The target is an archaeal ArsR family transcriptional regulator: MKEWIWYQYPWTRLEDTTQFIQKMLSDEGKKKKEWSIEEIIEKFKEWYGIDVGKNYYEMAMDLLEKEGFIVKEVHNGKTMYRIKG

The starting antibody Fv, numbered sequentially along each chain, is: VH: DVQLQESGPSLVKPSQTLSLTCSVTGDSVILGFLSWIRKFPGNRLEYMGYVFLNGTTYYNPSLKSRISITRDTSKNQYYLDLNSVTTEDTATYYCANISLGYWGQGTLVTVSA VL: DIVLTQSPATLSVTPGNSVSLSCRASQSIDDFLHWYQQKSHESPRLLIKYASQRMSGIPSRFSGSGSGTDFTLSINSVETEDFGMYFCQQGFQLPTTFGGGTKLEIK

Predicted complex (target, then binder):
């Protein structure tokens, strides 16, 4: 059951989350270039008024890195995301 | 903010290819998913398909080999081609980022001899 | 395809009164049901995602509820700007599908 949902439905929620984050960071990233996942989640809820679940935020950031929108970096053992641009 | 605008012919003859362009302008204009949706007379909405950030596509099986969705990221333009149209393809065509709730104004395309 | 059935087709209401719009899915779609408003000659406006999560900037008089197959959009104290078409959309599986709409009109 979960595997079937994974093959059919992660893309729609992942699609949503990726779109939401990309739009938010394109605007906010003019002033702030580096973000922790906690900062991303907090600003996301502020912008959209919704919550998609922690795993979807992380999956969306991985996809955005793969597509070249951001770079994942480790600073003092903590993962940070830097907006390219 | 972000604006979507459909453009293309308003009249197409049966058996021809319907070709539409979606132009995306405004702040932060690169959209990951761009979809095409059409609204038939009588207000029935049909999802046609998308092109994703990495160039992959999905097409509604109802349109199968007739549909092509492509993009030019340097121009922030997206294209719909629908082959071999009939009068049943008369509809208002929208481009949209469904996730973000950004929709174009829609363009009416009439298929008539 | 997942069929979304909206009812009623038309809903007449006096401003200030409250209404509820129904959307029923042909199979369970968990909470992947979204609500749109479309006024004449305008683009669709996203109101609510995931059945009950109101988008930022949408007035608090709009609320959504339900999960599985039965979903409701509620408008508490309808205002004159609320008249128009309302439709639901499922994001549970491709192709995404839309309901037939409910027209909200002045009584």
């Amino acid at each position: 059951m979960k595997e079937w949902i994974w093959y059919q439905y992660p893309w729609t929620r992942l699609e949503d989350t990726t779109q939401f984050i990309q739009k938010m960071l394109s605007d906010e990233g003019k002033k702030k270039k580096e973000w922790s996942i906690e900062e991303i989640i907090e600003k996301f809820k502020e912008w959209y008024g919704i919550d998609v679940g922690k795993n979807y935020y992380e999956m969306a950031m991985d996809l955005l890195e793969k597509e070249g929108f951001i770079v994942k970096e480790v600073h003092n053992g903590k993962t940070m995301y830097r907006i390219k641009g | 903010d972000v604006q979507l605008q459909e453009s293309g012919p308003s009249l197409v003859k049966p058996s021809q290819t319907l070709s539409l362009t979606c132009s995306v302008t405004g702040d932060s204009v690169i959209l990951g998913f761009l979809s095409w949706i059409r609204k038939f007379p009588g207000n029935r909405l049909e999802y046609m398909g998308y092109v994703f950030l990495n160039g992959t596509t999905y097409y509604n099986p109802s349109l199968k080999s007739r549909i092509s969705i492509t993009r030019d990221t340097s121009k922030n333009q997206y294209y719909l081609d629908l082959n071999s149209v009939t009068t049943e393809d008369t509809a208002t065509y929208y481009c949209a980022n469904i996730s973000l709730g950004y929709w174009g104004q829609g363009t009416l395309v009439t298929v008539s001899a | 395809d997942i069929v979304l059935t909206q009812s009623p087709a038309t809903l007449s209401v006096t401003p200030g009164n409250s209404v509820s719009l129904s959307c029923r899915a042909s199979q369970s779609i968990d909470d992947f049901l979204h609500w749109y408003q479309q006024k004449s000659h305008e683009s669709p406006r996203l109101l609510i995602k995931y059945a009950s999560q109101r988008m930022s900037g949408i007035p608090s008089r709009f609320s959504g509820s339900g999960s599985g197959t039965d979903f409701t959009l509620s408008i508490n104290s309808v205002e004159t700007e609320d008249f128009g078409m309302y439709f639901c959309q499922q994001g549970f599986q491709l192709p995404t599908t839309f309901g037939g709409g409910t027209k909200l009109e002045i009584k």

Nothing here has been tested experimentally, and all structures and effects on binding are computed predictions.

Step 1 changes VH Y50F, in CDR-H2, and is predicted to be advantageous. The tyrosine makes no steady contact with the target, whereas the phenylalanine rests against target W6 and W11. Removing the hydroxyl probably suits this nonpolar, aromatic patch. Hydrogen bonds also appear from VH N54 and VL G91 to the target backbone. The variant becomes the incumbent.

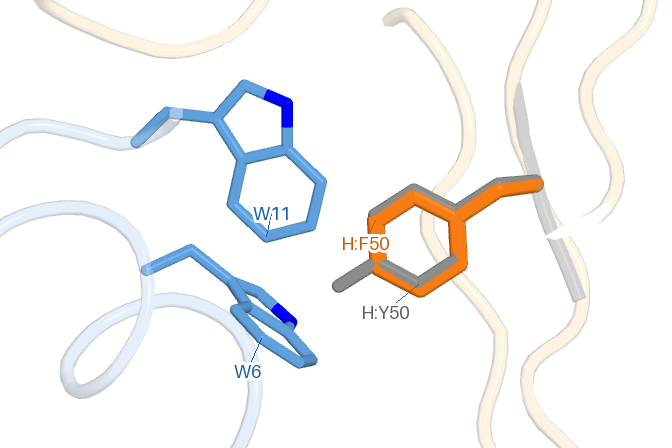
VH Y50F beside target W6 and W11, with the old binder overlaid on the new pose and the old side chain gray, the new one orange and target residues blue. In every panel, a dashed line is a polar contact in that particular model; some don't hold up in repeat predictions, and the text doesn't count them.

Step 2 pairs VH L53Y in CDR-H2 with VL F92W in CDR-L3, and the prediction is damaging. The larger side chains find no new partners: VH Y53 still lies against target E67, and VL W92 still meets target P10 and bonds backbone to backbone with W11. Meanwhile, VH N54 loses its hydrogen bond to the E67 backbone. Neither change is kept.

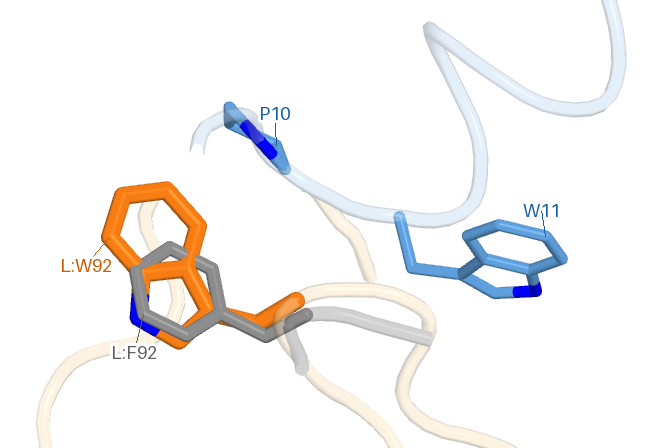
VL F92W with target P10 and W11.

In step 3, the CDR-H2 changes VH N54R and VH T56L are together predicted to be advantageous. Leucine gives up the threonine's hydrogen bond to target E67, but lies against both W6 and E67 and bonds to E67 through its backbone. Arginine keeps the backbone bond from position 54 to E67 and rests against that residue, although it approaches the like charge of target K84. Closer packing may outweigh that repulsion, but the contributions cannot be separated. Both changes join the incumbent.

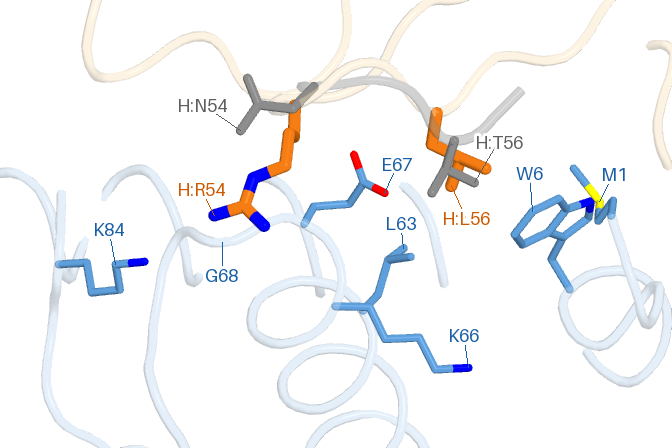
VH T56L and VH N54R near target W6, K66, E67 and K84.

Step 4, VH G32H in CDR-H1, is predicted to be strongly damaging. Glycine bonds through its backbone to target Q19 and Q22. Histidine replaces those bonds with side-chain contact to both glutamines and a hydrogen bond to Q22. The loop probably needs to lie close to this helix, which a bulky ring would hinder. Glycine stays.

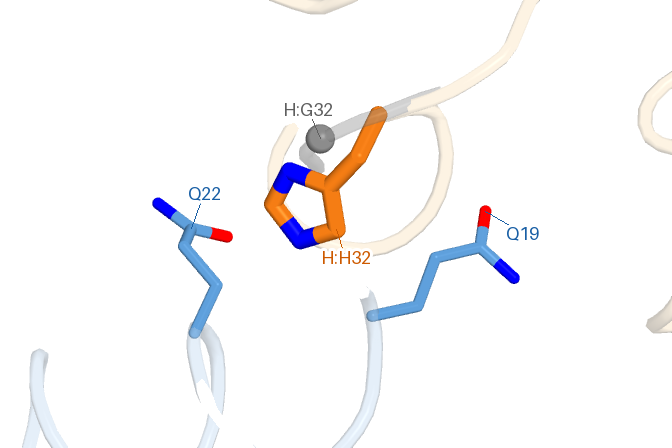
VH G32H with target Q19 and Q22.

For step 5, VH F33N in CDR-H1, the prediction is strongly damaging. Phenylalanine spans target W11, E15 and T18 and makes a backbone hydrogen bond to Q19. Asparagine retains only the W11 contact, adding a hydrogen bond to E15. The pose shifts, and VH G55 and L56 lose their hold on target E67, suggesting that the ring helps seat the whole binder. The change is discarded.

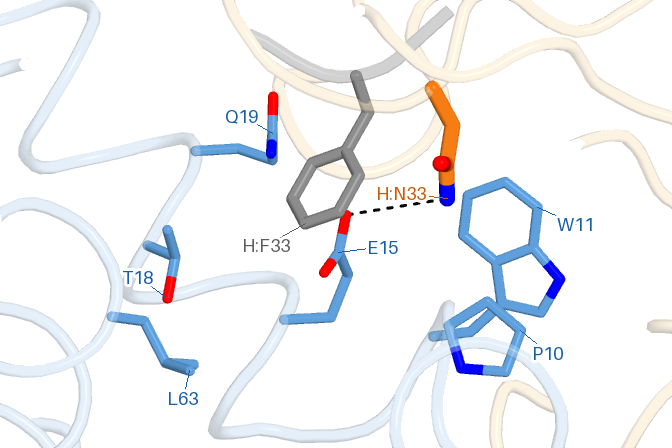
VH F33N among target W11, E15, T18 and Q19.

Step 6 introduces VH I30T, in CDR-H1, which is predicted to be tolerated, with essentially no change. Threonine loses the isoleucine's contact with target K23 but preserves the backbone hydrogen bond to Q19, so the main chain seems to matter more here. The incumbent keeps isoleucine.

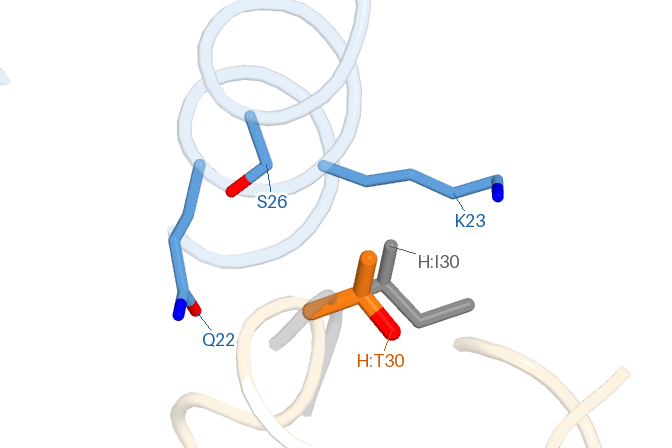
VH I30T near target Q22, K23 and S26.

Step 7 makes VL F92L, in CDR-L3, and is predicted to be advantageous. Like phenylalanine, leucine touches target P10 and bonds backbone to backbone with W11, so an aromatic ring appears unnecessary. Elsewhere, VH L31 gains a backbone bond to target Q22, while VL F32 leaves target R13. These contacts do not clearly explain the gain. Leucine is carried forward.

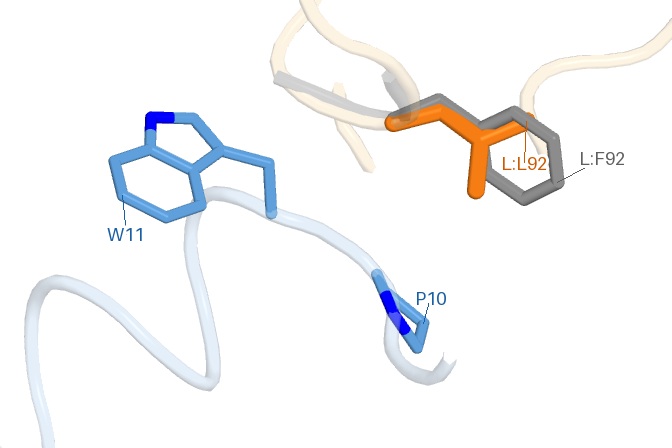
VL F92L with target P10 and W11.

In step 8, the reversion VH R54N and the CDR-L2 change VL Y50N are jointly predicted to be strongly damaging. VH N54 still bonds to target E67. VL N50, however, only grazes target T12 and D16, whereas tyrosine lies across T12 and R13 and hydrogen-bonds to D16. Backbone bonds from CDR-H1 to target Q19 and Q22 also disappear. The asparagine's shorter reach in VL is a plausible cause, though it is not isolated. The incumbent stands.

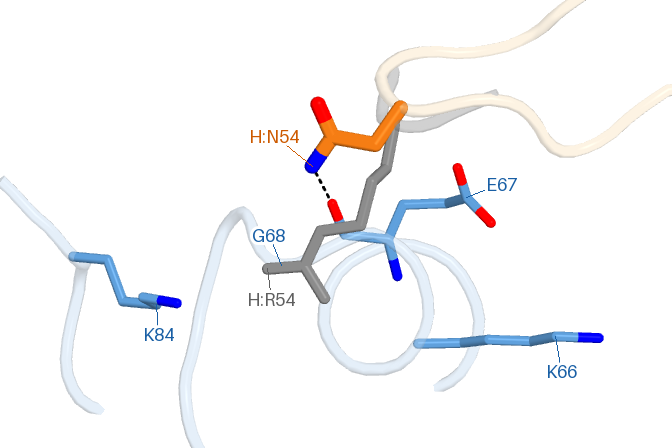
VH R54N near target K66, E67, G68 and K84.

Step 9 combines VH N97T in CDR-H3 with VL F32Y in CDR-L1, a pair predicted to be damaging. Asparagine touches and hydrogen-bonds to target Q19, while the shorter, branched threonine makes no lasting contact. VL Y32 meets target P10 just as phenylalanine does, and VH L100 loses target F20. The missing Q19 bond may account for the decline. Both changes are dropped.

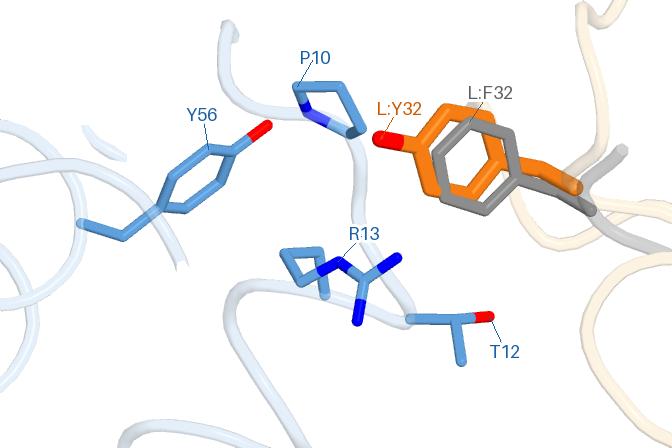
VL F32Y near target P10, T12 and R13.

Step 10, VH F33Y, is predicted to be strongly damaging. Tyrosine keeps the phenylalanine's contacts with target W11, E15, T18 and Q19, though VH L31 loses its backbone bond to target Q22. The contacts explain little of so large an effect. Together with the asparagine result, it suggests that this site accommodates polar groups poorly. Phenylalanine remains.

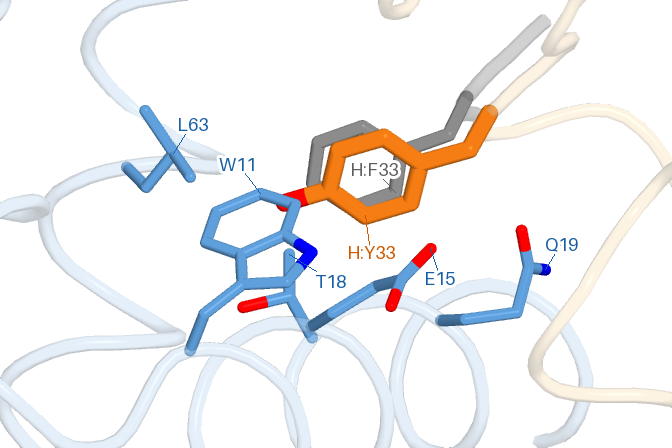
VH F33Y among target W11, E15, T18, Q19 and L63.

With VH L53M and VL Y50F, step 11 is predicted to be strongly damaging. Methionine keeps the leucine's contact with target E67 and also reaches F69. VL F50 still covers target T12 and R13 but cannot hydrogen-bond to D16, and VH L31 and G32 lose backbone bonds to target Q22. Both replacements tried for VL Y50 forfeit the D16 bond, which points to the hydroxyl, although each comes with a second change. The pair is not adopted.

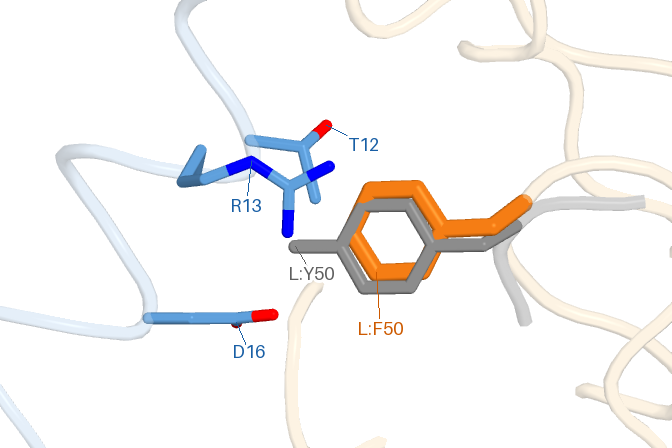
VL Y50F with target T12, R13 and D16.

Step 12 tests VL L94I, in CDR-L3, and the predicted effect is strongly damaging. Leucine contacts target W6 and W11, whereas isoleucine contacts Y7 and W11. Across the interface, VH V29 and I30 lose backbone bonds to target Q22 and Q19. Branching nearer the backbone may fit the tryptophans less well and disturb how the Fv sits. Leucine is retained.

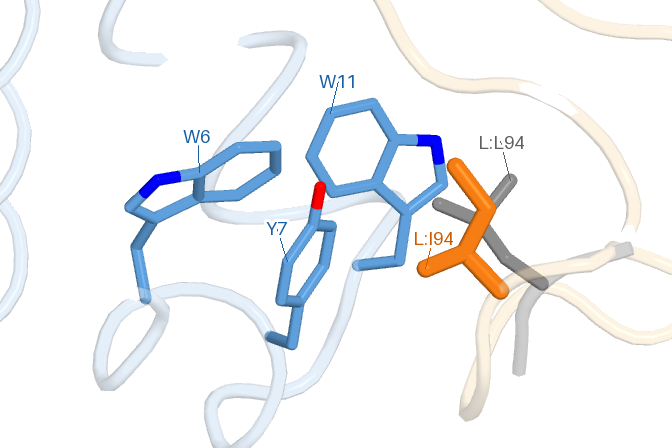
VL L94I with target W6, Y7 and W11.

In step 13, VH L56R and VH N97H are together predicted to be strongly damaging. Arginine forms a salt bridge with target E67, but loses the leucine's W6 contact and backbone bond, and comes close to positively charged target K66. Histidine only brushes target Q19, without the asparagine's hydrogen bond, and CDR-H1 loses backbone bonds to Q19 and Q22. Either change could be responsible, and the incumbent is unchanged.

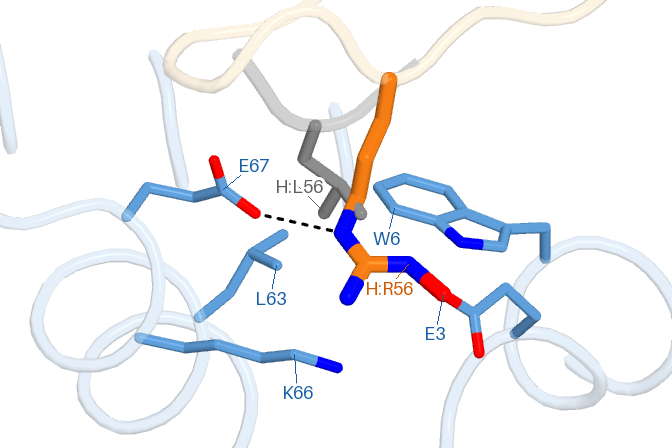
VH L56R near target W6, K66 and E67.

Step 14 brings in VH G55S in CDR-H2 and VL D31E in CDR-L1, with an advantageous prediction. Serine keeps the glycine's backbone bond to target E67 and adds a side-chain hydrogen bond to it. Glutamate, probably through its longer reach, forms a salt bridge with target R13, where the incumbent's aspartate has no steady partner. VH F52 also gains contact with target L64. Either change may contribute, and both enter the incumbent.

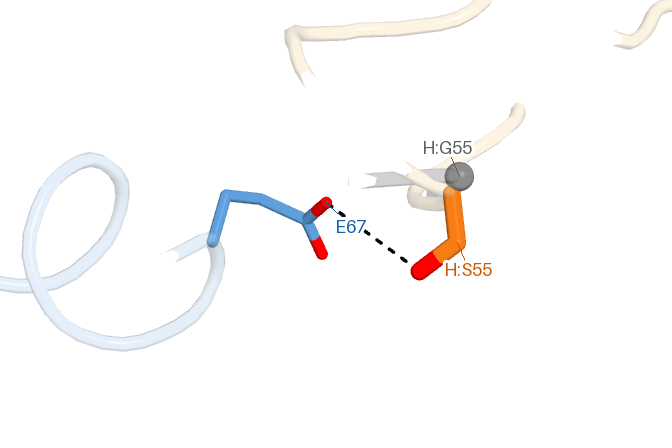
VH G55S with target E67.

Step 15, VH F50P in CDR-H2 with VH S99R in CDR-H3, is predicted to be strongly damaging. The variant cannot be placed reliably on the target, so its contacts are unknown. In the incumbent, VH F50 meets target W6 and W11, while VH S99 sits against target D16 and Q19 and hydrogen-bonds to D16. Proline may distort the backbone as well as removing the aromatic ring, and arginine may be too large for the serine's place. Neither is kept.

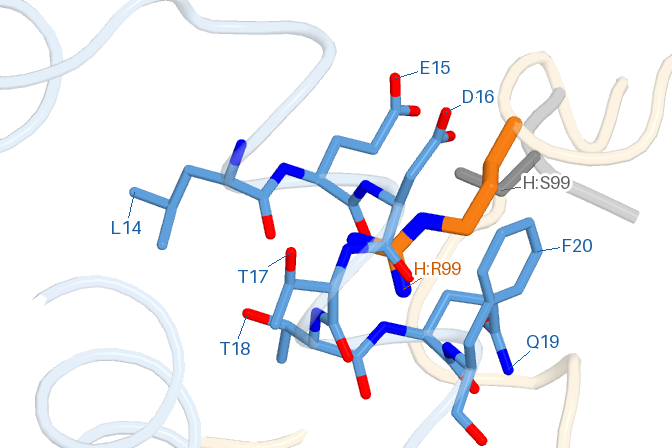
VH S99R near target E15, D16 and Q19, with the variant overlaid on the earlier design's pose.

For step 16, VH L56F with VL L94R, the prediction is strongly damaging. VH F56 keeps target E67 and reaches E3 and L63, while VL R94 contacts target Y7 and W11. Both lose the contact that the leucines make with target W6. VH F50 also loses W6, and VH F33 loses W11. Disrupted packing around the tryptophans is the likely cost, and both leucines stay.

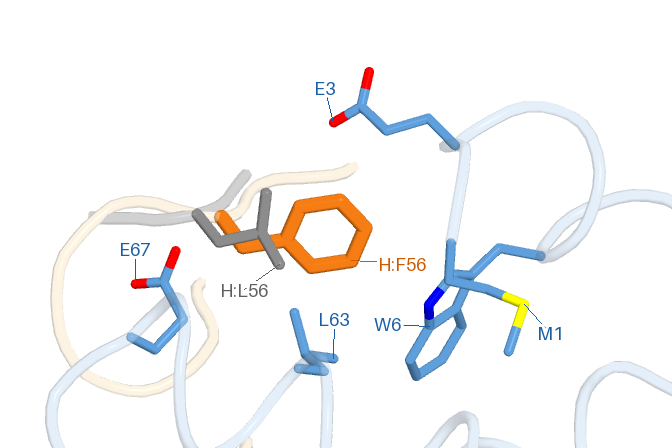
VH L56F near target E3, W6, L63 and E67.

The best design overall is the incumbent from step 14, carrying VH Y50F, N54R, G55S and T56L with VL D31E and F92L. It is predicted to be strongly advantageous relative to the start, and its interface is modelled with confidence.

Its sequence is: VH: DVQLQESGPSLVKPSQTLSLTCSVTGDSVILGFLSWIRKFPGNRLEYMGFVFLRSLTYYNPSLKSRISITRDTSKNQYYLDLNSVTTEDTATYYCANISLGYWGQGTLVTVSA VL: DIVLTQSPATLSVTPGNSVSLSCRASQSIDEFLHWYQQKSHESPRLLIKYASQRMSGIPSRFSGSGSGTDFTLSINSVETEDFGMYFCQQGLQLPTTFGGGTKLEIK

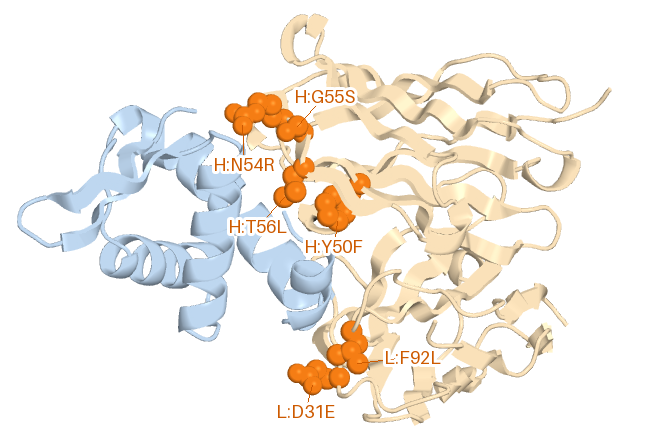
The final complex, with the target pale blue, the binder pale orange and side chains that differ from the start shown as orange spheres.

Against this target, the predictions favor well-fitted nonpolar side chains around target W6 and W11: phenylalanine at VH 33 and VH 50, and leucine at VH 56 and VL 94. Beside target P10, leucine is preferred at VL 92. At target Q19 and Q22, they favor backbone hydrogen bonds from CDR-H1, with glycine at VH 32, while VH 30 accepts isoleucine or threonine.

On evidence from paired changes, the predictions also favor polar groups of matching reach: VH N97 for target Q19, VH S99 and VL Y50 for target D16, and VL E31 for target R13. Target E67 is best held by the backbone of VH 54 to 56, with arginine at 54 and serine at 55. They disfavor bulk at VH 32, polar groups at VH 33, a hydroxyl at VH 50, and replacements that give up target W6 or the hydrogen bonds to D16 and Q19, even when new contacts appear elsewhere.